Designing a minibinder against an Asp23/Gls24 family protein

The target is an Asp23/Gls24 family envelope stress response protein, or possibly one domain of it.

Target sequence: MRAVPAEGLAPAAHRGVLQIGGRVVEKIAARAAREATTEVAPDTVLRAPKAGATMHHDHATVNLDVDVPYPGPVVEIARTIRQRVRADVEYLTGMPVVRVDVTVARLTRGGHGKRRVQ

The starting design is a helical minibinder of 92 residues: MSKENKKYLKELIEIFKEKFGGDGFEELAEAVAEMEEIDDDHMDKLTDLLLEGFKKAEKLKTEEERKEFNKNLAEQLFKLIEKFKKEKEKKQ

In silico complex, binder last:
């Protein structure tokens, strides 16, 4: 069941009554990115992610600057951040996110001395 | 940006109510309506509290737990809004 719900649940831009602002999208995106990196490196001090959003009538694009722990699977972590951000923004706002650009601003050493205990 | 913060806060509150229910939010809506503007610093704090609420409410397993959580969250938001209103009056 992947169809967009009936028109009564259309994106906020279409309805005009509930308009989602870029600031809201930025806050959601930054938090989602922080959670994704904290899950990977819970004992590493990372700078807070920075998010920007460009809002259009019926979709949004998001850009992120993130720090990623190193050594580690940097490309996979960036992909995970992208997926989390898209999912959270779309879930909370109903606004389609057509692109999430993730820039790795820094590679931060942190993964070798601590591991998550399972 | 600051002149639209009230609108964005209302958007987040409505999204929360739609997803998790609005138990306790009636008093909060009145408090938000009484504000003319919400500055960026206060908006950041209100947004952080509300987004933390989204995270916690999503993890609750029963509607009874969610209903009680919603009332507590609304009370926390209401108290924070009232605190901010007092802070603006004292800076006069």
């Amino acid at each position: 069941m992947r169809a967009v719900p009936a028109e009564g649940l259309a994106p906020a831009a279409h309805r005009g009554v509930l308009q989602i602002g870029g600031r809201v999208v930025e806050k959601i995106a930054a938090r989602a990115a922080r959670e994704a990196t904290t899950e990977v490196a819970p004992d590493t001090v990372l700078r807070a992610p920075k998010a920007g959003a460009t809002m259009h009538h019926d979709h949004a694009t998001v850009n992120l600057d993130v720090d990623v722990p190193y050594p580690g699977p940097v490309v996979e972590i960036a992909r995970t951040i992208r997926q989390r951000v898209r999912a959270d923004v779309e879930y909370l706002t109903g606004m389609p996110v057509v692109r999430v650009d993730v820039t790795v601003a820094r590679l931060t050493r942190g993964g070798h001395g601590k591991r998550r205990v399972q | 940006m600051s002149k639209e913060n009230k609108k964005y806060l209302k958007e987040l509150i409505e999204i929360f109510k739609e997803k998790f229910g609005g138990d306790g939010f009636e008093e909060l809506a009145e408090a938000v309506a009484e504000m003319e503007e919400i500055d960026d610093d206060h908006m950041d704090k209100l947004t952080d509290l509300l987004l933390e609420g989204f995270k916690k409410a999503e993890k609750l397993k029963t509607e009874e737990e969610r209903k009680e959580f919603n009332k507590n969250l609304a009370e926390q938001l209401f108290k924070l809004i009232e605190k901010f209103k007092k802070e603006k009056e004292k800076k006069q």

The target's site includes a loop from Leu18 to Gly21, a helical stretch bearing Arg23, Val24, Lys27, Ile28, Arg31, Arg34 and Glu35, and another bearing Arg84, Asp88, Tyr91 and Leu92. The binder meets it with helices 1 and 3.

All structures and binding outcomes here are computed estimates, and none has been measured. Each design adds mutations to the template, the best design so far, and is compared with it. Mutations are always in the binder, and because they come in pairs, their separate effects are uncertain.

1. What do E11D and D40N do to the starting design? Computed binding stays about level. In helix 1, Asp11 only grazes the target's loop, much as Glu11 does. Asn40 in helix 3 gains a hydrogen bond to the target's Arg23, while the binder's Glu14 loses its packing against Leu18. Gain and loss may cancel, and the template stays.

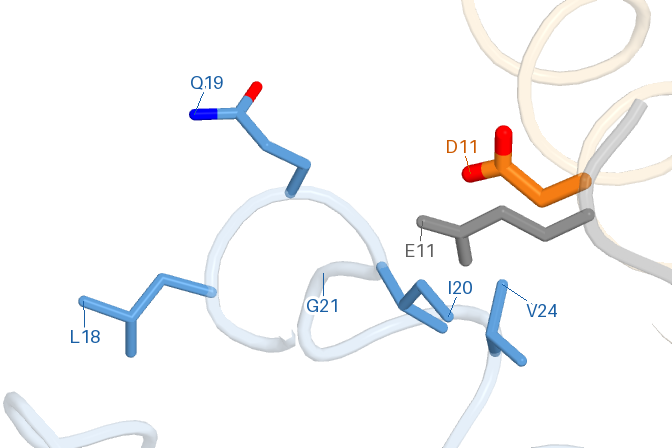
E11D beside target residues Leu18 to Gly21 and Val24; in all close-ups the old side chain is gray, the new one orange and the target's residues blue. Throughout, dashed lines are the polar contacts of just the one model drawn; a bond that most other predictions lack is treated as absent in the text.

2. How does the binder respond to I15V and F20L in helix 1? The modelled interaction gets weaker. In the template, Ile15 rests on the target's Ile20 and Phe20 brushes its Tyr91. Both replacements are smaller and may leave this hydrophobic patch underfilled, but the design has no reliable placement to confirm that.

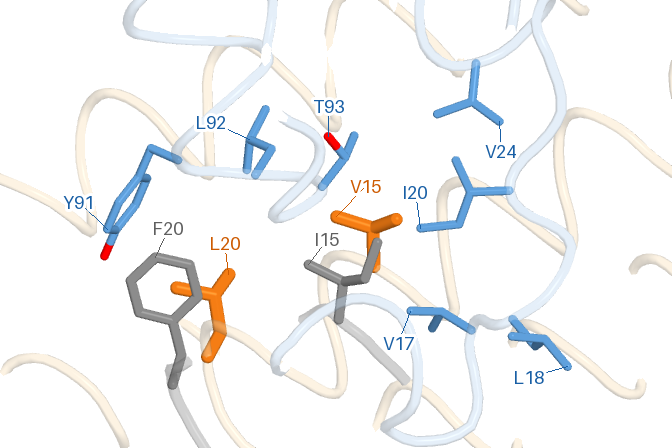
I15V and F20L with the target's Leu18, Ile20, Val24, Tyr91 and Leu92.

3. What follows from Y8F and K19H, also in helix 1? Predicted affinity is lower. The template's Tyr8 lies against the target's Arg23 and Val24, while Lys19 packs against Leu92 and hydrogen-bonds to the backbone of Tyr91. Phenylalanine lacks the hydroxyl, and histidine may be too short for that bond. The pose is too uncertain to tell which matters.

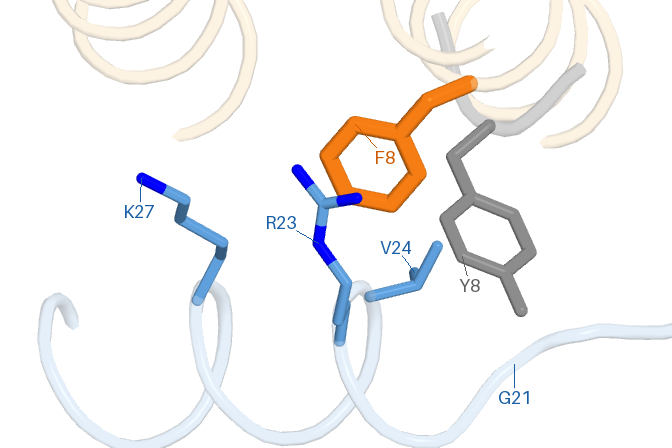
Y8F near the target's Arg23, Val24 and Lys27.

4. How do D48Q and L51F in helix 3 fare? This design is expected to be a weaker binder, and its position on the target is unclear. Before mutation, Asp48 lightly touches the target's Arg31, and Leu51 sits against Ile28 and Arg31. Glutamine removes a negative charge near the arginine, and a rigid ring may fit differently from leucine.

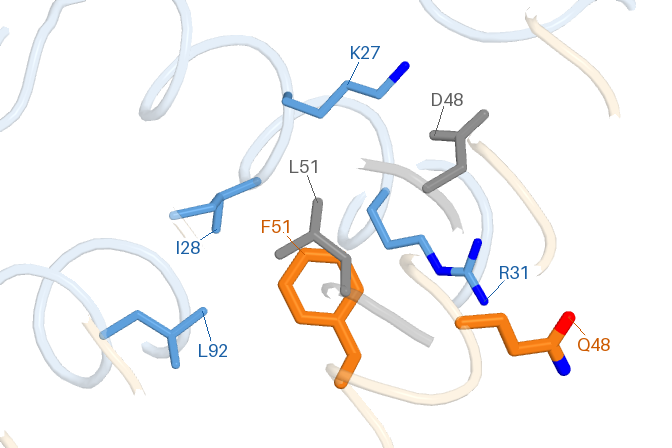
L51F and D48Q with the target's Lys27, Ile28, Arg31 and Leu92.

5. What happens with Y8E and L12F in helix 1? Computed binding goes up. Glu8 keeps the tyrosine's packing against the target's Arg23 and Val24 and adds a salt bridge to Arg23. Where Leu12 reaches only Val24, the larger Phe12 also covers Lys27 and Ile28. Charge pairing and broader packing could both contribute, and this design becomes the template.

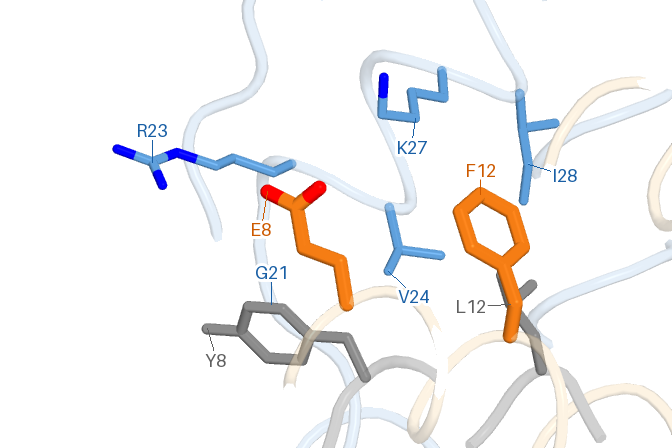
Y8E and L12F with the target's Arg23, Val24, Lys27 and Ile28.

6. What do D48L and E52L do in helix 3? Predicted affinity is far lower, with no dependable pose. In the new template, Asp48 forms salt bridges with the target's Arg31 and Arg34, while Glu52 only skims Arg31. Leucine cannot pair with these positive charges, so losing the acid at 48 is the likelier cause.

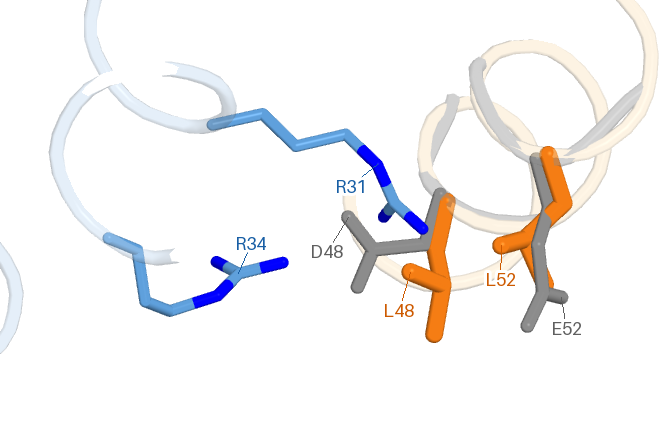
D48L and E52L, overlaid on the template's pose, with the target's Arg31 and Arg34.

7. How do D48E and L73F change things? The modelled interaction gets much stronger. Glu48 bridges to the target's Arg31 and Arg34 just as Asp48 does, Phe73 in helix 4 makes no lasting target contact, and the binder's Phe12 slips off Ile28. These contacts do not explain the gain, though a longer acid might reach the arginines more comfortably. Both mutations enter the template.

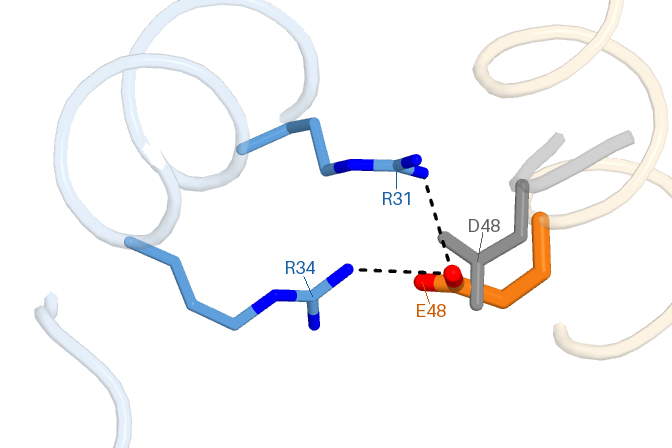
D48E with the target's Arg31 and Arg34.

8. What comes of E11R and F20Y in helix 1? Computed binding drops sharply, and the binder's placement becomes uncertain. The template's Glu11 now packs against the target's Ile20 and Val24 and hydrogen-bonds to the backbone of Gly21, while Phe20 rests on Leu92. Arginine cannot accept a hydrogen bond as glutamate does, and tyrosine may push a hydroxyl into a greasy contact.

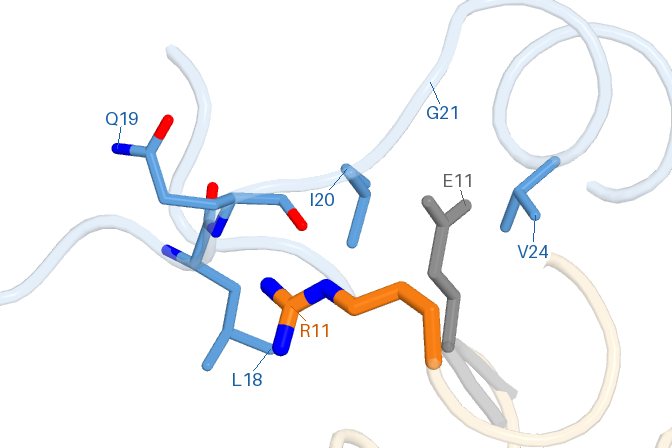
E11R, overlaid on the template's pose, with the target's Leu18 to Gly21 and Val24.

9. How does a design with I15A and E48K compare? It is expected to be a much weaker binder, and no convincing pose emerges. In the template, Ile15 nestles among the target's Leu18, Ile20 and Leu92, and Glu48 pairs with Arg31 and Arg34. Alanine probably leaves a hollow, while lysine would set positive charge against positive charge.

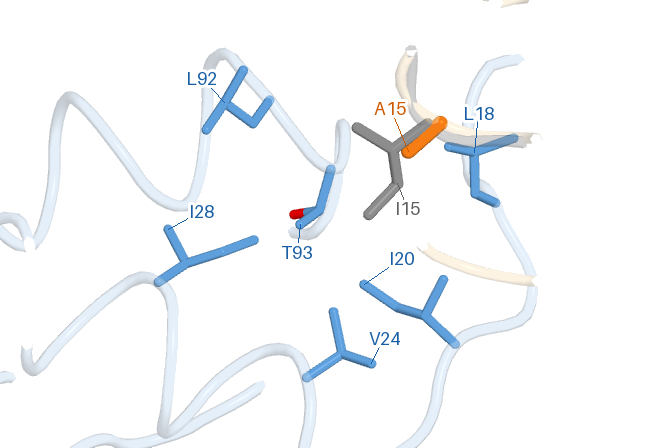
I15A, overlaid on the template's pose, with the target's Leu18, Ile20 and Leu92.

10. What is the effect of I15V with L51W? Predicted affinity is lower. Val15 keeps the target's Ile20 and Leu92 but loses Leu18. Trp51 extends leucine's contact with Arg31 to Ala32 and Leu92. Elsewhere in the binder, Phe12 regains Ile28 and Asp44 pairs with Arg31, but the salt bridges from Glu8 to Lys27 and Glu52 to Arg31 disappear. The extra packing apparently does not repay the losses.

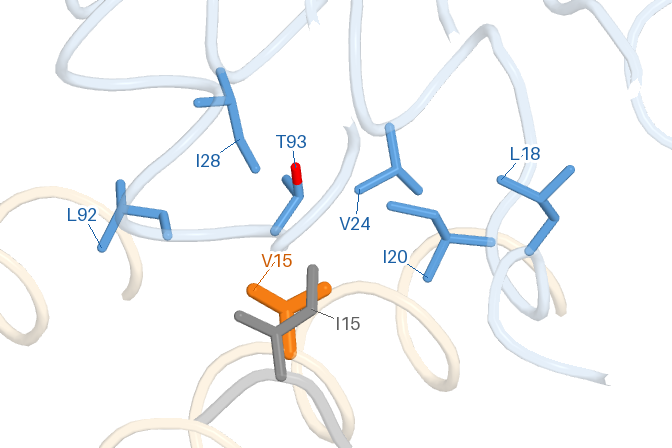
I15V with the target's Leu18, Ile20, Val24, Ile28 and Leu92.

11. What do E8W and E52A bring? The modelled interaction gets far weaker, leaving no trustworthy pose. The template's Glu8 forms salt bridges with the target's Arg23 and Lys27, and Glu52 with Arg31. Neither replacement is charged, so lost pairing is a plausible cause, perhaps compounded by tryptophan's bulk.

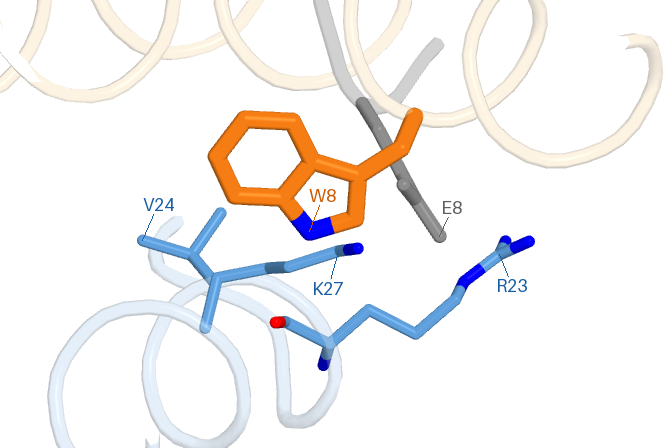
E8W with the target's Arg23, Val24 and Lys27.

12. How does the binder take F12Y and E52V? Computed binding hardly moves. Tyr12 keeps the target's Val24 but leaves Lys27, and Val52 gives up the salt bridge to Arg31. New contacts may compensate: the binder's Asn5 hydrogen-bonds to Arg23, Glu8 packs against Lys27, and Lys55 pairs with Asp88. The acid at 52 looks dispensable here, and the template stays.

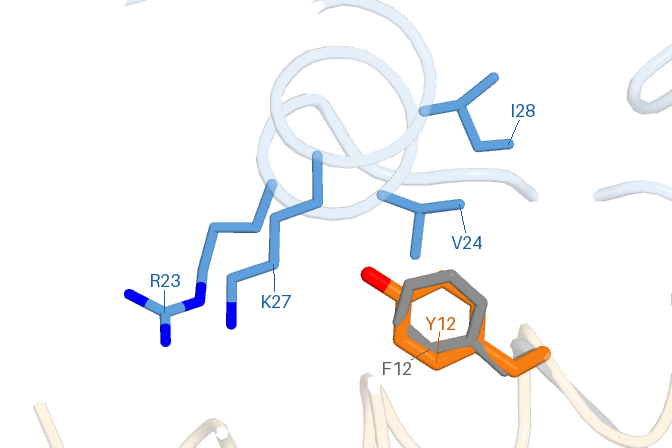
F12Y with the target's Arg23, Val24, Lys27 and Ile28.

13. What happens with T47E and L51W in helix 3? Predicted affinity is about the same. Glu47 adds a salt bridge to the threonine's packing against the target's Lys27. Trp51 spreads from Arg31 to Ile28, Ala32, Leu92 and Glu35, hydrogen-bonding to the last. The binder's Phe12 regains Ile28, but Lys19 leaves Leu92 and Glu52 again loses its bridge to Arg31. The large ring may displace neighbouring contacts, and the template is unchanged.

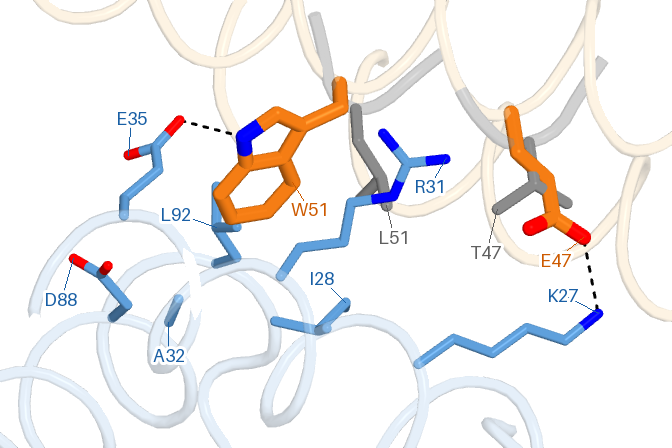
L51W and T47E with the target's Lys27, Ile28, Arg31, Ala32, Glu35 and Leu92.

14. What follows from E52D and I81L? This design is expected to be a stronger binder. Asp52 keeps the salt bridge to the target's Arg31, and position 81 in helix 4 has no persistent target contact before or after. The contacts leave the gain unexplained; a less flexible acid or altered packing within the binder might contribute. This becomes the template.

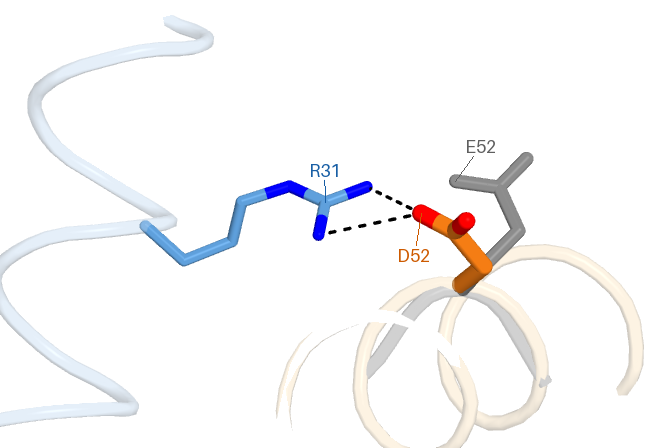
E52D with the target's Arg31.

15. How do E8F and E48D fare? Computed binding goes down steeply, and the pose is unresolved. Phenylalanine cannot make Glu8's salt bridges to the target's Arg23 and Lys27. Aspartate keeps the charge facing Arg31 and Arg34 but shortens its reach, reversing a mutation from design 7. Either change could be responsible.

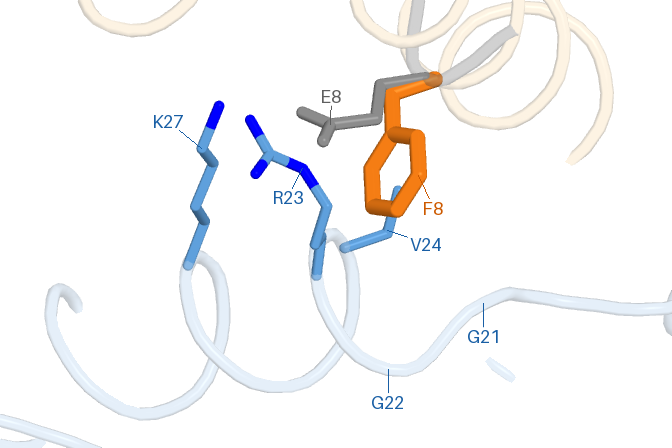
E8F, overlaid on the template's pose, with the target's Arg23, Val24 and Lys27.

16. What do E8Y and F12I do in helix 1? Predicted affinity is much lower, with no clear placement on the target. Tyrosine restores the starting residue at 8 but removes the acid paired with the target's Arg23 and Lys27. Isoleucine offers less surface than Phe12 lays over Val24 and Lys27. Together they probably undo what design 5 gained.

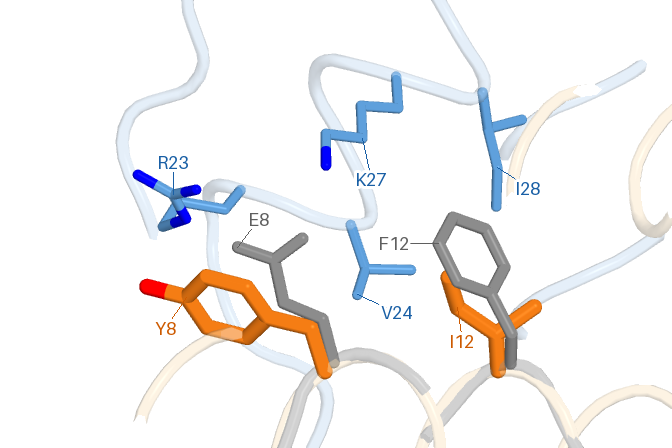
E8Y and F12I, overlaid on the template's pose, with the target's Arg23, Val24, Lys27 and Ile28.

17. What comes of D52N and K55R in helix 3? The modelled interaction is essentially unchanged. Asn52 trades the salt bridge to the target's Arg31 for a hydrogen bond. Arg55 keeps lysine's bridges to Glu35 and Asp88, without its packing against Glu35 or its closeness to the positive Arg84. The binder's Lys19 loses Leu92. These changes seem to balance, so the template stays.

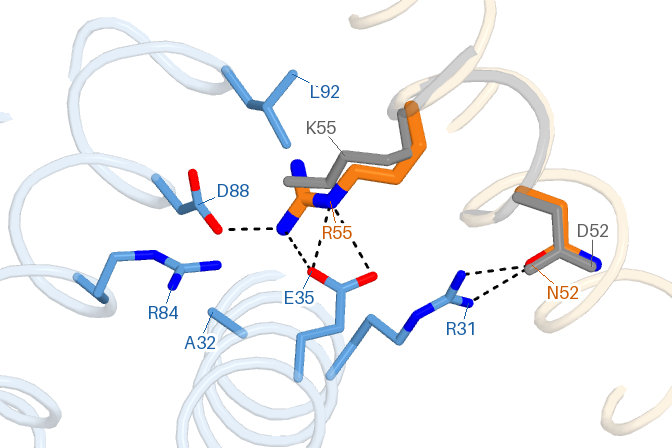
K55R and D52N with the target's Arg31, Glu35, Arg84 and Asp88.

The best design overall is design 14, carrying Y8E, L12F, D48E, E52D, L73F and I81L. Its interface is modelled with confidence, and its predicted binding is far stronger than the starting design's.

Final sequence: MSKENKKELKEFIEIFKEKFGGDGFEELAEAVAEMEEIDDDHMDKLTELLLDGFKKAEKLKTEEERKEFNKNFAEQLFKLLEKFKKEKEKKQ

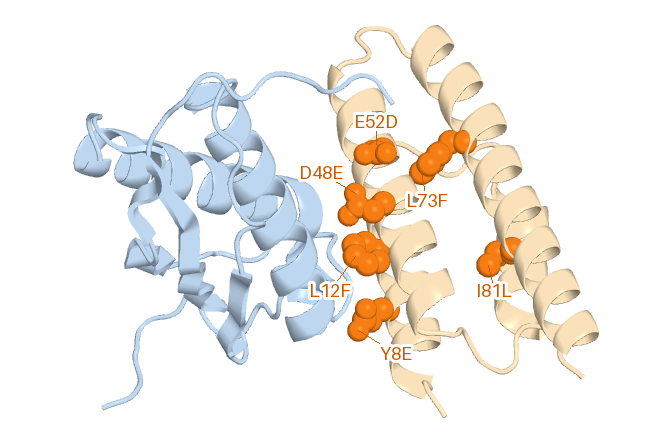
The final complex, with the target pale blue, the binder pale orange and side chains that differ from the start as orange spheres.

What does this target want from a binder? The predictions favor acids facing its basic residues: Glu8 at Arg23 and Lys27, and Glu48 at Arg31 and Arg34. Asp52 also pairs with Arg31, though neutral residues can be tolerated there. Position 55 suits lysine or arginine, facing Glu35 and Asp88.

They also favor close hydrophobic packing, with the binder's Phe12 over Val24 and Lys27, Ile15 against Ile20 and Leu92, Leu51 against Ile28 and Arg31, and Phe20 and Phe54 at Leu92. Glu11 and Lys19 add hydrogen bonds to the target's backbone at Gly21 and Tyr91.

With the caution that every mutation had a partner, the predictions argue against replacing Glu8 with an aromatic residue, removing or reversing the charge at 48, putting arginine at 11, or shrinking Ile15. Designs with a larger ring at 51 show no predicted gain, even when it touches more of the target.